# Nanobody design against a Knr4/Smi1-like protein

The target was a bacterial Knr4/Smi1-like domain-containing protein, and the sequence used may represent a single domain of it.

Target sequence: MASIVYTIQNLPNLLPLKAASNTEITDAELQLRIRFSDEYKAYLSTFGAIIADGIELTGVAKSEHRNVVPVTKQEWDLNNNVPHTMYVVESTGIDGVIIWQDTSGLIYQTSPGTQPKQIAKSLNDYIIGRTK

Starting nanobody: QVQLQESGGGLVQAGGSLRLSCAASGSLSPIYTAGWYRQAPGKQREFVAISAEGRTSYAGSVKGRFTISRDNAKNTVYLQMNSLEPEDTAVYYCNVKDGFKDYWGQGTQVTVSA

The target site comprised two loops, Asn13 to Lys18 and Ala61 to Arg66, along with strand residues Ile51, Glu56 and Ser91. Numbering is sequential along each chain and follows no antibody scheme. All structures and binding effects described here were computed, and none was measured.

At the start, the binder's CDR2 lay along the target's Leu15 loop and reached the Arg66 loop through Glu53. CDR1 and CDR3 also met the Arg66 loop, while framework Phe47 rested against target Asn13. Each candidate was built on the baseline, the best design up to that point, and compared with it. All swaps were in the binder.

## CDR1 and CDR2 across the two loops

Swapping glutamate 53 to tyrosine was strongly disfavored by the calculation. The glutamate had lain against target Leu17, Ala61 and Lys62, hydrogen bonded to Ser63 and the backbone of Lys62 and Ser63, and formed a salt bridge with Arg66. The candidate could not be placed reliably, perhaps because a bulky neutral ring could not reproduce that polar network.

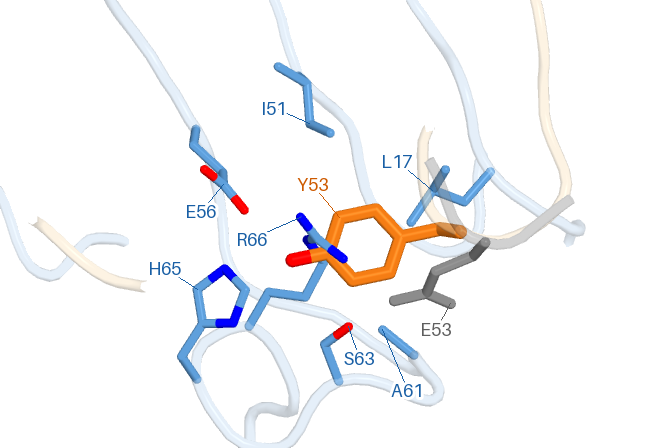
Glutamate 53 (gray) to tyrosine (orange), overlaid on the earlier pose, with target residues including Leu17, Ser63 and Arg66 in blue. Dashes in these pictures mark polar contacts in a single prediction; the text goes by what most predictions agree on, which may be fewer bonds.

A candidate combining threonine 33 to aspartate with arginine 55 to glutamine was predicted to be advantageous and became the baseline. In CDR1, Asp33 replaced a hydrogen bond to target Arg66 with a salt bridge, although it sat near the like charge of target Glu56. In CDR2, Gln55 still lay against target Leu15 and Leu17 but no longer reached Lys18.

Elsewhere, binder Ile31 gained contact with target Ser63, and binder Ile50 with target Ile51. Binder Tyr32 left target Ser63 and His65, and Glu53 lost a hydrogen bond to Ser63 while keeping those to the backbone. Both swaps plausibly suited the nearby positive charges, but neither was tested alone.

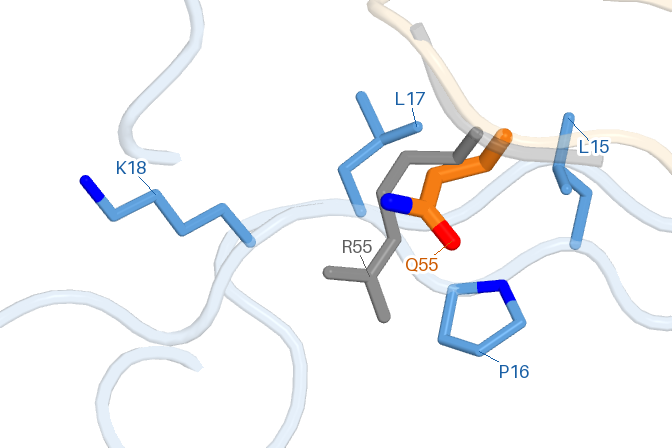
Arginine 55 to glutamine, with target Leu15, Pro16, Leu17 and Lys18.

Serine 57 to glutamate was predicted to be tolerated, with no clear gain, so the baseline stayed. This CDR2 position kept its contact with target Leu15 but lost its hydrogen bond to the Leu14 backbone, suggesting that the bond was not indispensable.

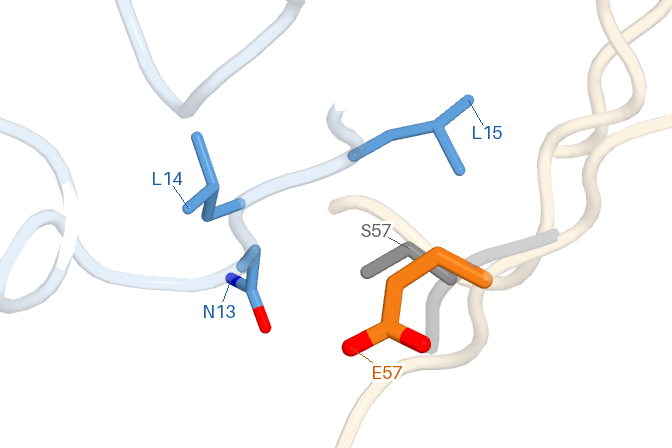
Serine 57 to glutamate, beside target Asn13, Leu14 and Leu15.

Threonine 56 to isoleucine was about level by the score and was not kept. Both side chains only grazed target Leu15, so the added hydrophobic surface probably had little to bury itself against.

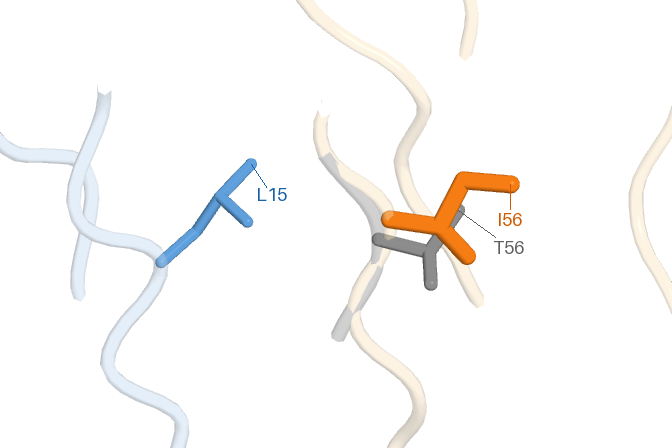
Threonine 56 to isoleucine, with target Leu15.

## CDR2 and the CDR3 edge near target His65

Together, alanine 52 to glycine and phenylalanine 100 to leucine were predicted to be highly damaging. In the baseline, Ala52 of CDR2 lightly touched target Leu15, Leu17, Ile51 and Arg66, while Phe100 of CDR3 rested on Glu64, His65 and Val71. No dependable binding arrangement emerged. A more flexible CDR2 or the loss of the aromatic ring could have been responsible.

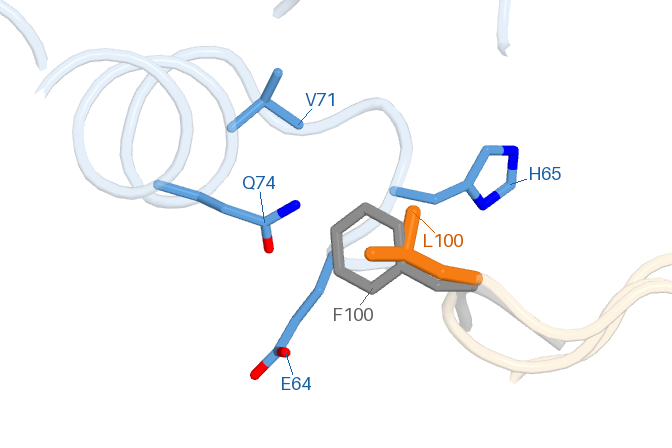
Phenylalanine 100 to leucine, overlaid on the earlier pose, with target Glu64, His65, Val71 and Gln74.

With lysine 97 swapped to glycine, the candidate was expected to be a much weaker binder. The CDR3 lysine had leaned on target His65, whereas glycine made no lasting contact. Binder Phe100 also lost His65 and Ile31 lost target Ser63, although Glu53 regained its hydrogen bond to Ser63. A side chain at 97 may therefore have helped to hold CDR3 in position.

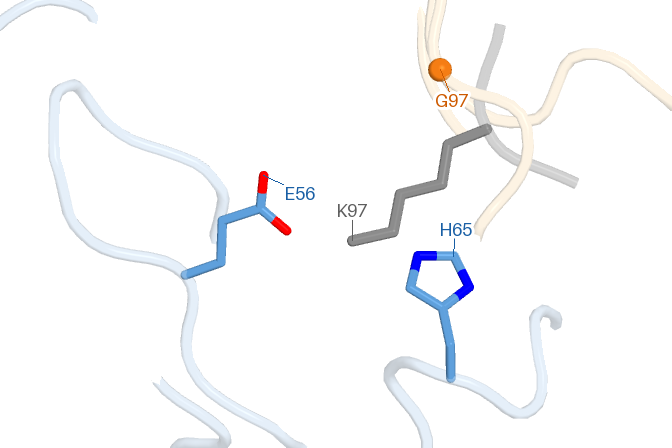
Lysine 97 to glycine, with target Glu56 and His65.

## CDR2 between target Leu15 and Arg66

Pairing glutamate 53 to leucine with serine 57 to phenylalanine was predicted to be tolerated, roughly matching the baseline without replacing it. Leu53 gave up the glutamate's hydrogen bonds and salt bridge and settled against target Leu15, Ile51 and Arg66. Phe57 lost the bond to the Leu14 backbone and covered target Asn13, Leu15, Ile51 and Ala52.

The binder also moved on the target. Its Asp33 gained a hydrogen bond to target His65, and its Thr56 backbone one to Asn13, while Phe47 moved from target Asn13 to Gly54. Binder Ile31 and Ile50 lost target Ser63 and Ile51, respectively. New hydrophobic contacts in this altered pose may have compensated for the lost polar ones.

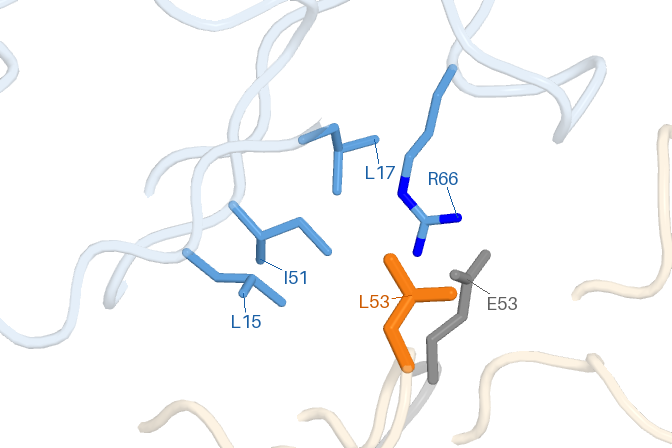
Glutamate 53 to leucine, with the old binder overlaid on the new pose beside target Leu15, Leu17, Ile51 and Arg66.

Glutamate 53 to methionine, made alone, was far inferior by the score. Methionine is long and flexible but has no carboxylate to offer target Arg66 or the Lys62 and Ser63 backbone, and the candidate's placement was uncertain. Hydrophobic character at 53 apparently did not suffice by itself.

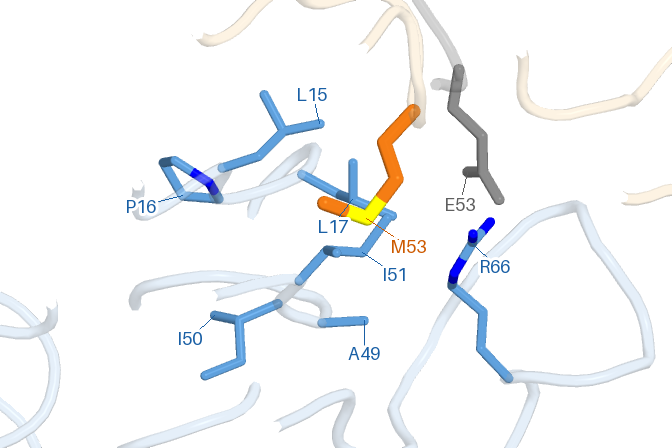
Glutamate 53 to methionine, overlaid on the earlier pose, with target residues including Leu15, Leu17, Ile51 and Arg66.

## CDR1 and the neighboring CDR2 contacts

Isoleucine 31 to leucine was favored by the calculation and was carried forward. Isoleucine had touched target Lys62 and Ser63, while leucine touched only Lys62. Moving the side chain's branch point may have eased the fit of CDR1, but the contacts did not explain the gain.

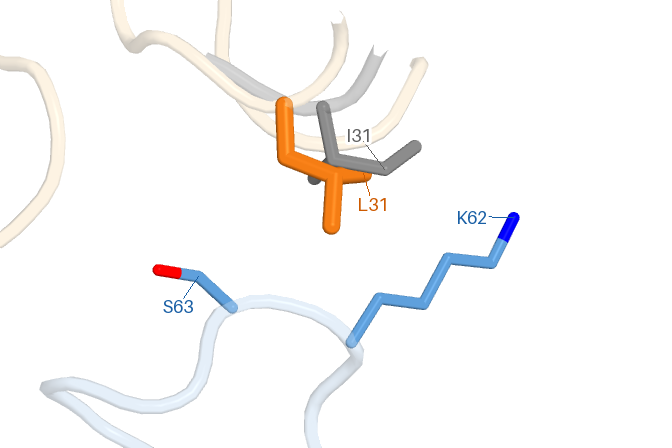
Isoleucine 31 to leucine, beside target Lys62 and Ser63.

The candidate with aspartate 33 to tyrosine and isoleucine 50 to threonine was heavily disfavored by the calculation. Tyr33 lay against target Ile51 and Arg66, while the smaller Thr50 kept Leu15 but lost Ile51. Both the Asp33 and Glu53 salt bridges to Arg66 disappeared. That loss probably outweighed any relief of repulsion near target Glu56, although the two swaps were not separated.

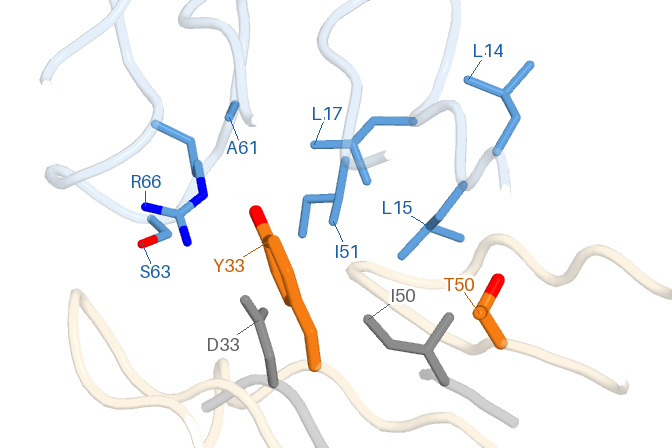
Aspartate 33 to tyrosine and isoleucine 50 to threonine, with target residues including Leu15, Ile51 and Arg66.

Shortening glutamate 53 to aspartate was predicted to be severely damaging. Aspartate kept the salt bridge to target Arg66 and the backbone hydrogen bonds, and both it and the binder's Leu31 backbone gained bonds to target Ser63. However, it lost Ala61, and binder Ser57 lost its bond to target Leu14. These modest changes did not readily explain so large a drop. The shorter side chain may have drawn CDR2 out of its preferred position.

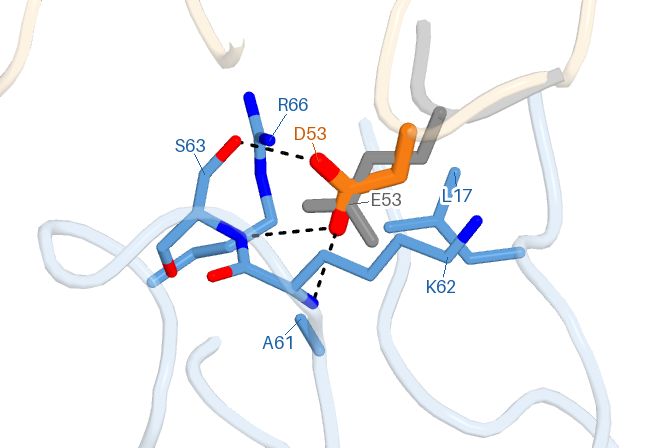
Glutamate 53 to aspartate, with target Leu17, Ala61, Lys62, Ser63 and Arg66.

Serine 57 to methionine gave a candidate expected to be a weaker binder. Methionine spread over target Asn13, Leu14 and Leu15 without the backbone hydrogen bond, and binder Ile50 lost contact with Leu15. Since glutamate had shed the same bond at no clear cost, disturbed packing around Leu15 seemed the likelier cause.

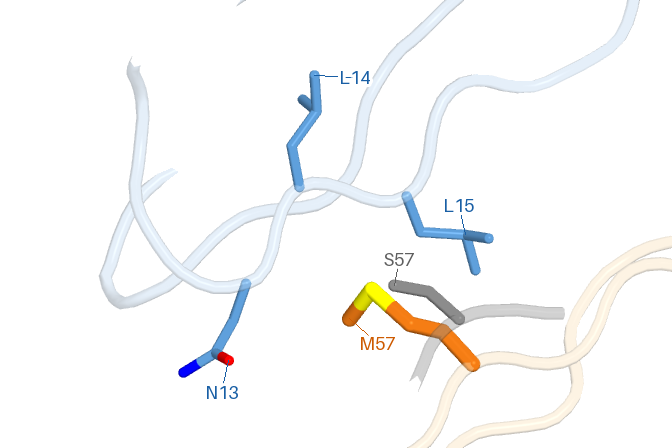
Serine 57 to methionine, beside target Asn13, Leu14 and Leu15.

## CDR3 near target Glu56 and His65

Lysine 97 to arginine was superior by the score and entered the baseline. In the preceding baseline, lysine had only brushed target Glu56 and His65, whereas arginine formed a salt bridge with Glu56. Its longer reach and broad guanidinium group probably made the pairing easier, and may also have offset the repulsion between Glu56 and binder Asp33.

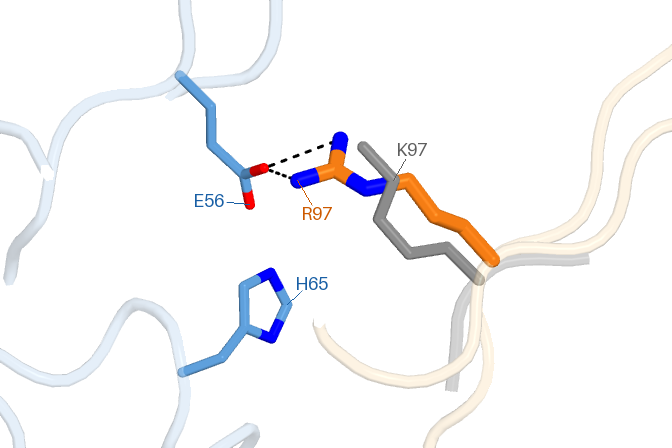
Lysine 97 to arginine, with target Glu56 and His65.

## CDR2 and CDR1 around target Leu17 and Arg66

Serine 51 to tryptophan, combined with glutamate 53 to aspartate, was strongly disfavored by the calculation. Ser51 had scarcely reached target Leu15, and tryptophan found no consistent contact. Asp53 kept the Arg66 salt bridge and gained a hydrogen bond to target Ser63, but lost Ala61 and the bond to the Ser63 backbone. Binder Ser57 again lost its bond to target Leu14. Aspartate had already fared badly alone, so the tryptophan's effect remained unclear.

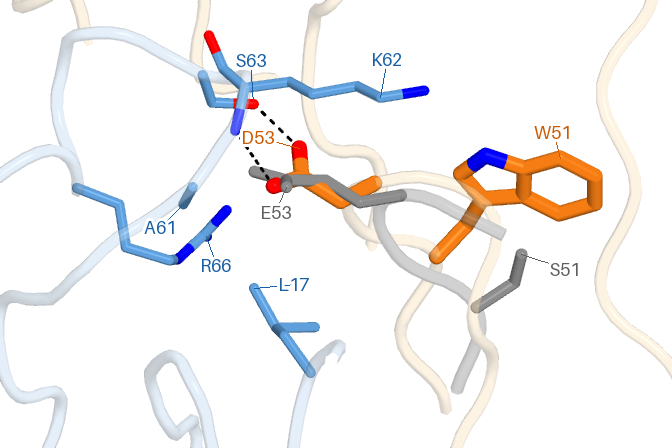
Glutamate 53 to aspartate and serine 51 to tryptophan, with target Leu17, Ala61, Lys62, Ser63 and Arg66.

A candidate carrying aspartate 33 to threonine and glutamine 55 to aspartate was expected to be a far weaker binder. It had no trustworthy pose from which to read contacts. Threonine removed a charge that had paired with target Arg66, while aspartate put one where glutamine had lain against Leu15 and Leu17. The starting design had been placed with Thr33, which cast some suspicion on Asp55 without isolating it.

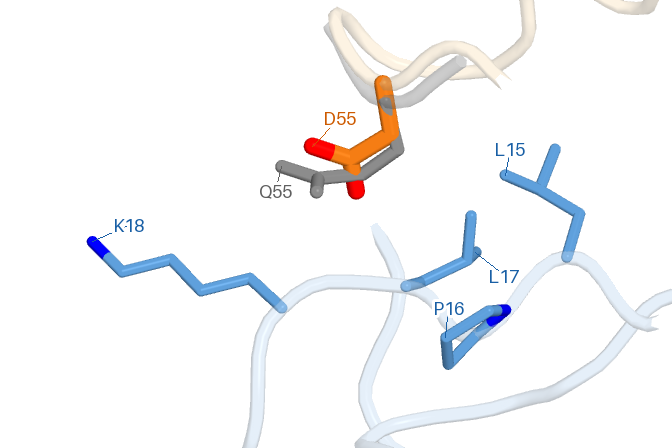
Glutamine 55 to aspartate, overlaid on the earlier pose, with target Leu15, Pro16, Leu17 and Lys18.

Alanine 52 to methionine with threonine 56 to tyrosine was markedly inferior by the score. Ala52 had made only glancing contact with target Leu15, Leu17 and Ile51, as had Thr56 with Leu15. The complex could not be modelled with confidence, possibly because one or both larger side chains lacked room.

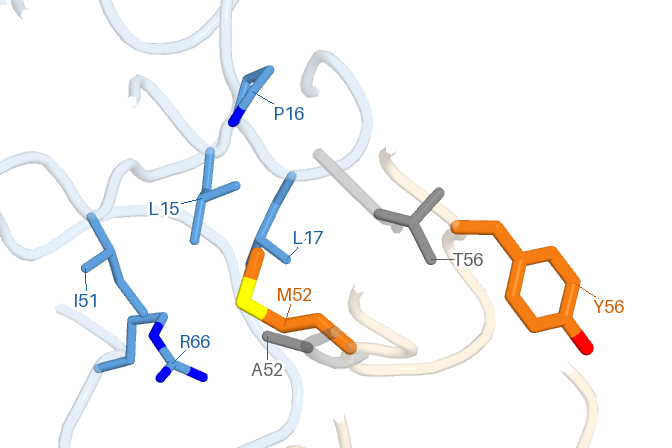
Alanine 52 to methionine and threonine 56 to tyrosine, with target Leu15, Pro16, Leu17, Ile51 and Arg66.

Glutamate 53 to tyrosine, now made on the baseline carrying Arg97, was again predicted to be highly damaging. The swap removed the carboxylate that held target Arg66 and the Lys62 and Ser63 backbone, and no settled pose emerged. Gains elsewhere had apparently not made this position more forgiving.

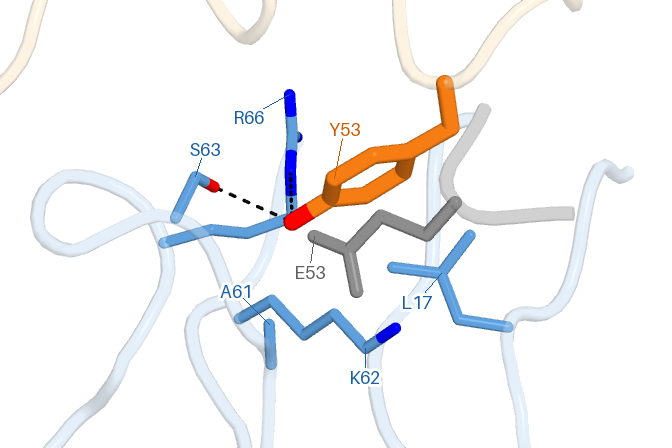
Glutamate 53 to tyrosine, with target Leu17, Ala61, Lys62, Ser63 and Arg66.

Combining glutamate 53 to tyrosine with threonine 56 to valine was also sharply disfavored by the calculation. The binder's placement remained uncertain. A small change at position 56, which had only skimmed target Leu15, seemingly could not make up for the glutamate's network.

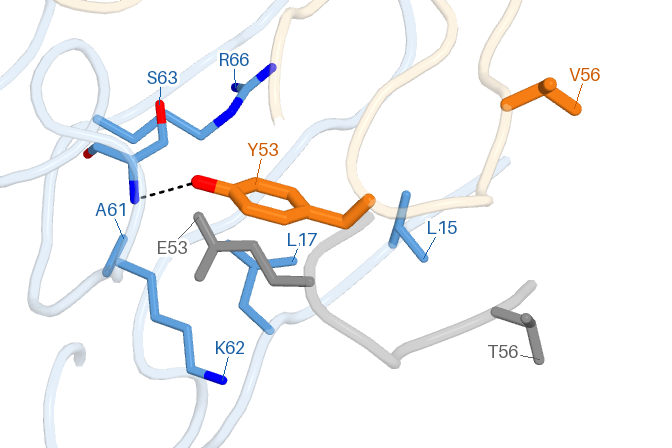
Glutamate 53 to tyrosine and threonine 56 to valine, with target residues including Leu15, Leu17, Lys62 and Arg66.

## The whole interface

The best design carried four swaps: isoleucine 31 to leucine, threonine 33 to aspartate, arginine 55 to glutamine and lysine 97 to arginine. It was expected to be a much stronger binder than the starting nanobody, and its interface was predicted with confidence.

Final nanobody: QVQLQESGGGLVQAGGSLRLSCAASGSLSPLYDAGWYRQAPGKQREFVAISAEGQTSYAGSVKGRFTISRDNAKNTVYLQMNSLEPEDTAVYYCNVRDGFKDYWGQGTQVTVSA

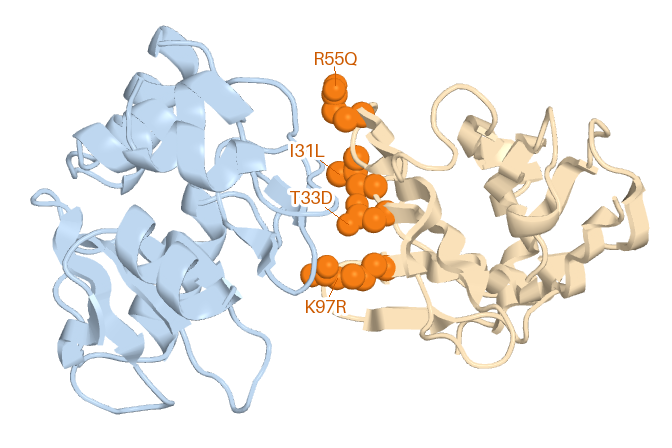
The final complex, with the target in pale blue, the binder in pale orange and side chains that differ from the start as orange spheres.

The predictions favored a binder that paired with the target's charges: Asp33 and Glu53 with target Arg66, and Arg97 with target Glu56. Glutamate at 53 appeared to supply both the charge and the length for gripping the Lys62 and Ser63 backbone. Its only tolerated replacement was leucine, accompanied by Phe57 in a shifted pose.

Around those charges, the favored design used uncharged side chains. Binder Ile50, Gln55 and Ser57 covered the hydrophobic patch around target Leu15, Leu31 met Lys62, Phe47 met Asn13, and Phe100 rested on His65 and Ser91. Isoleucine at 56 and glutamate at 57 were tolerated without benefit.

The predictions argued against tyrosine, methionine or aspartate at binder position 53, glycine at 97 and methionine at 57. On the less direct evidence of paired swaps, they also favored keeping positions 51 and 52 small, 33 acidic, 50 hydrophobic, 55 neutral and 100 aromatic.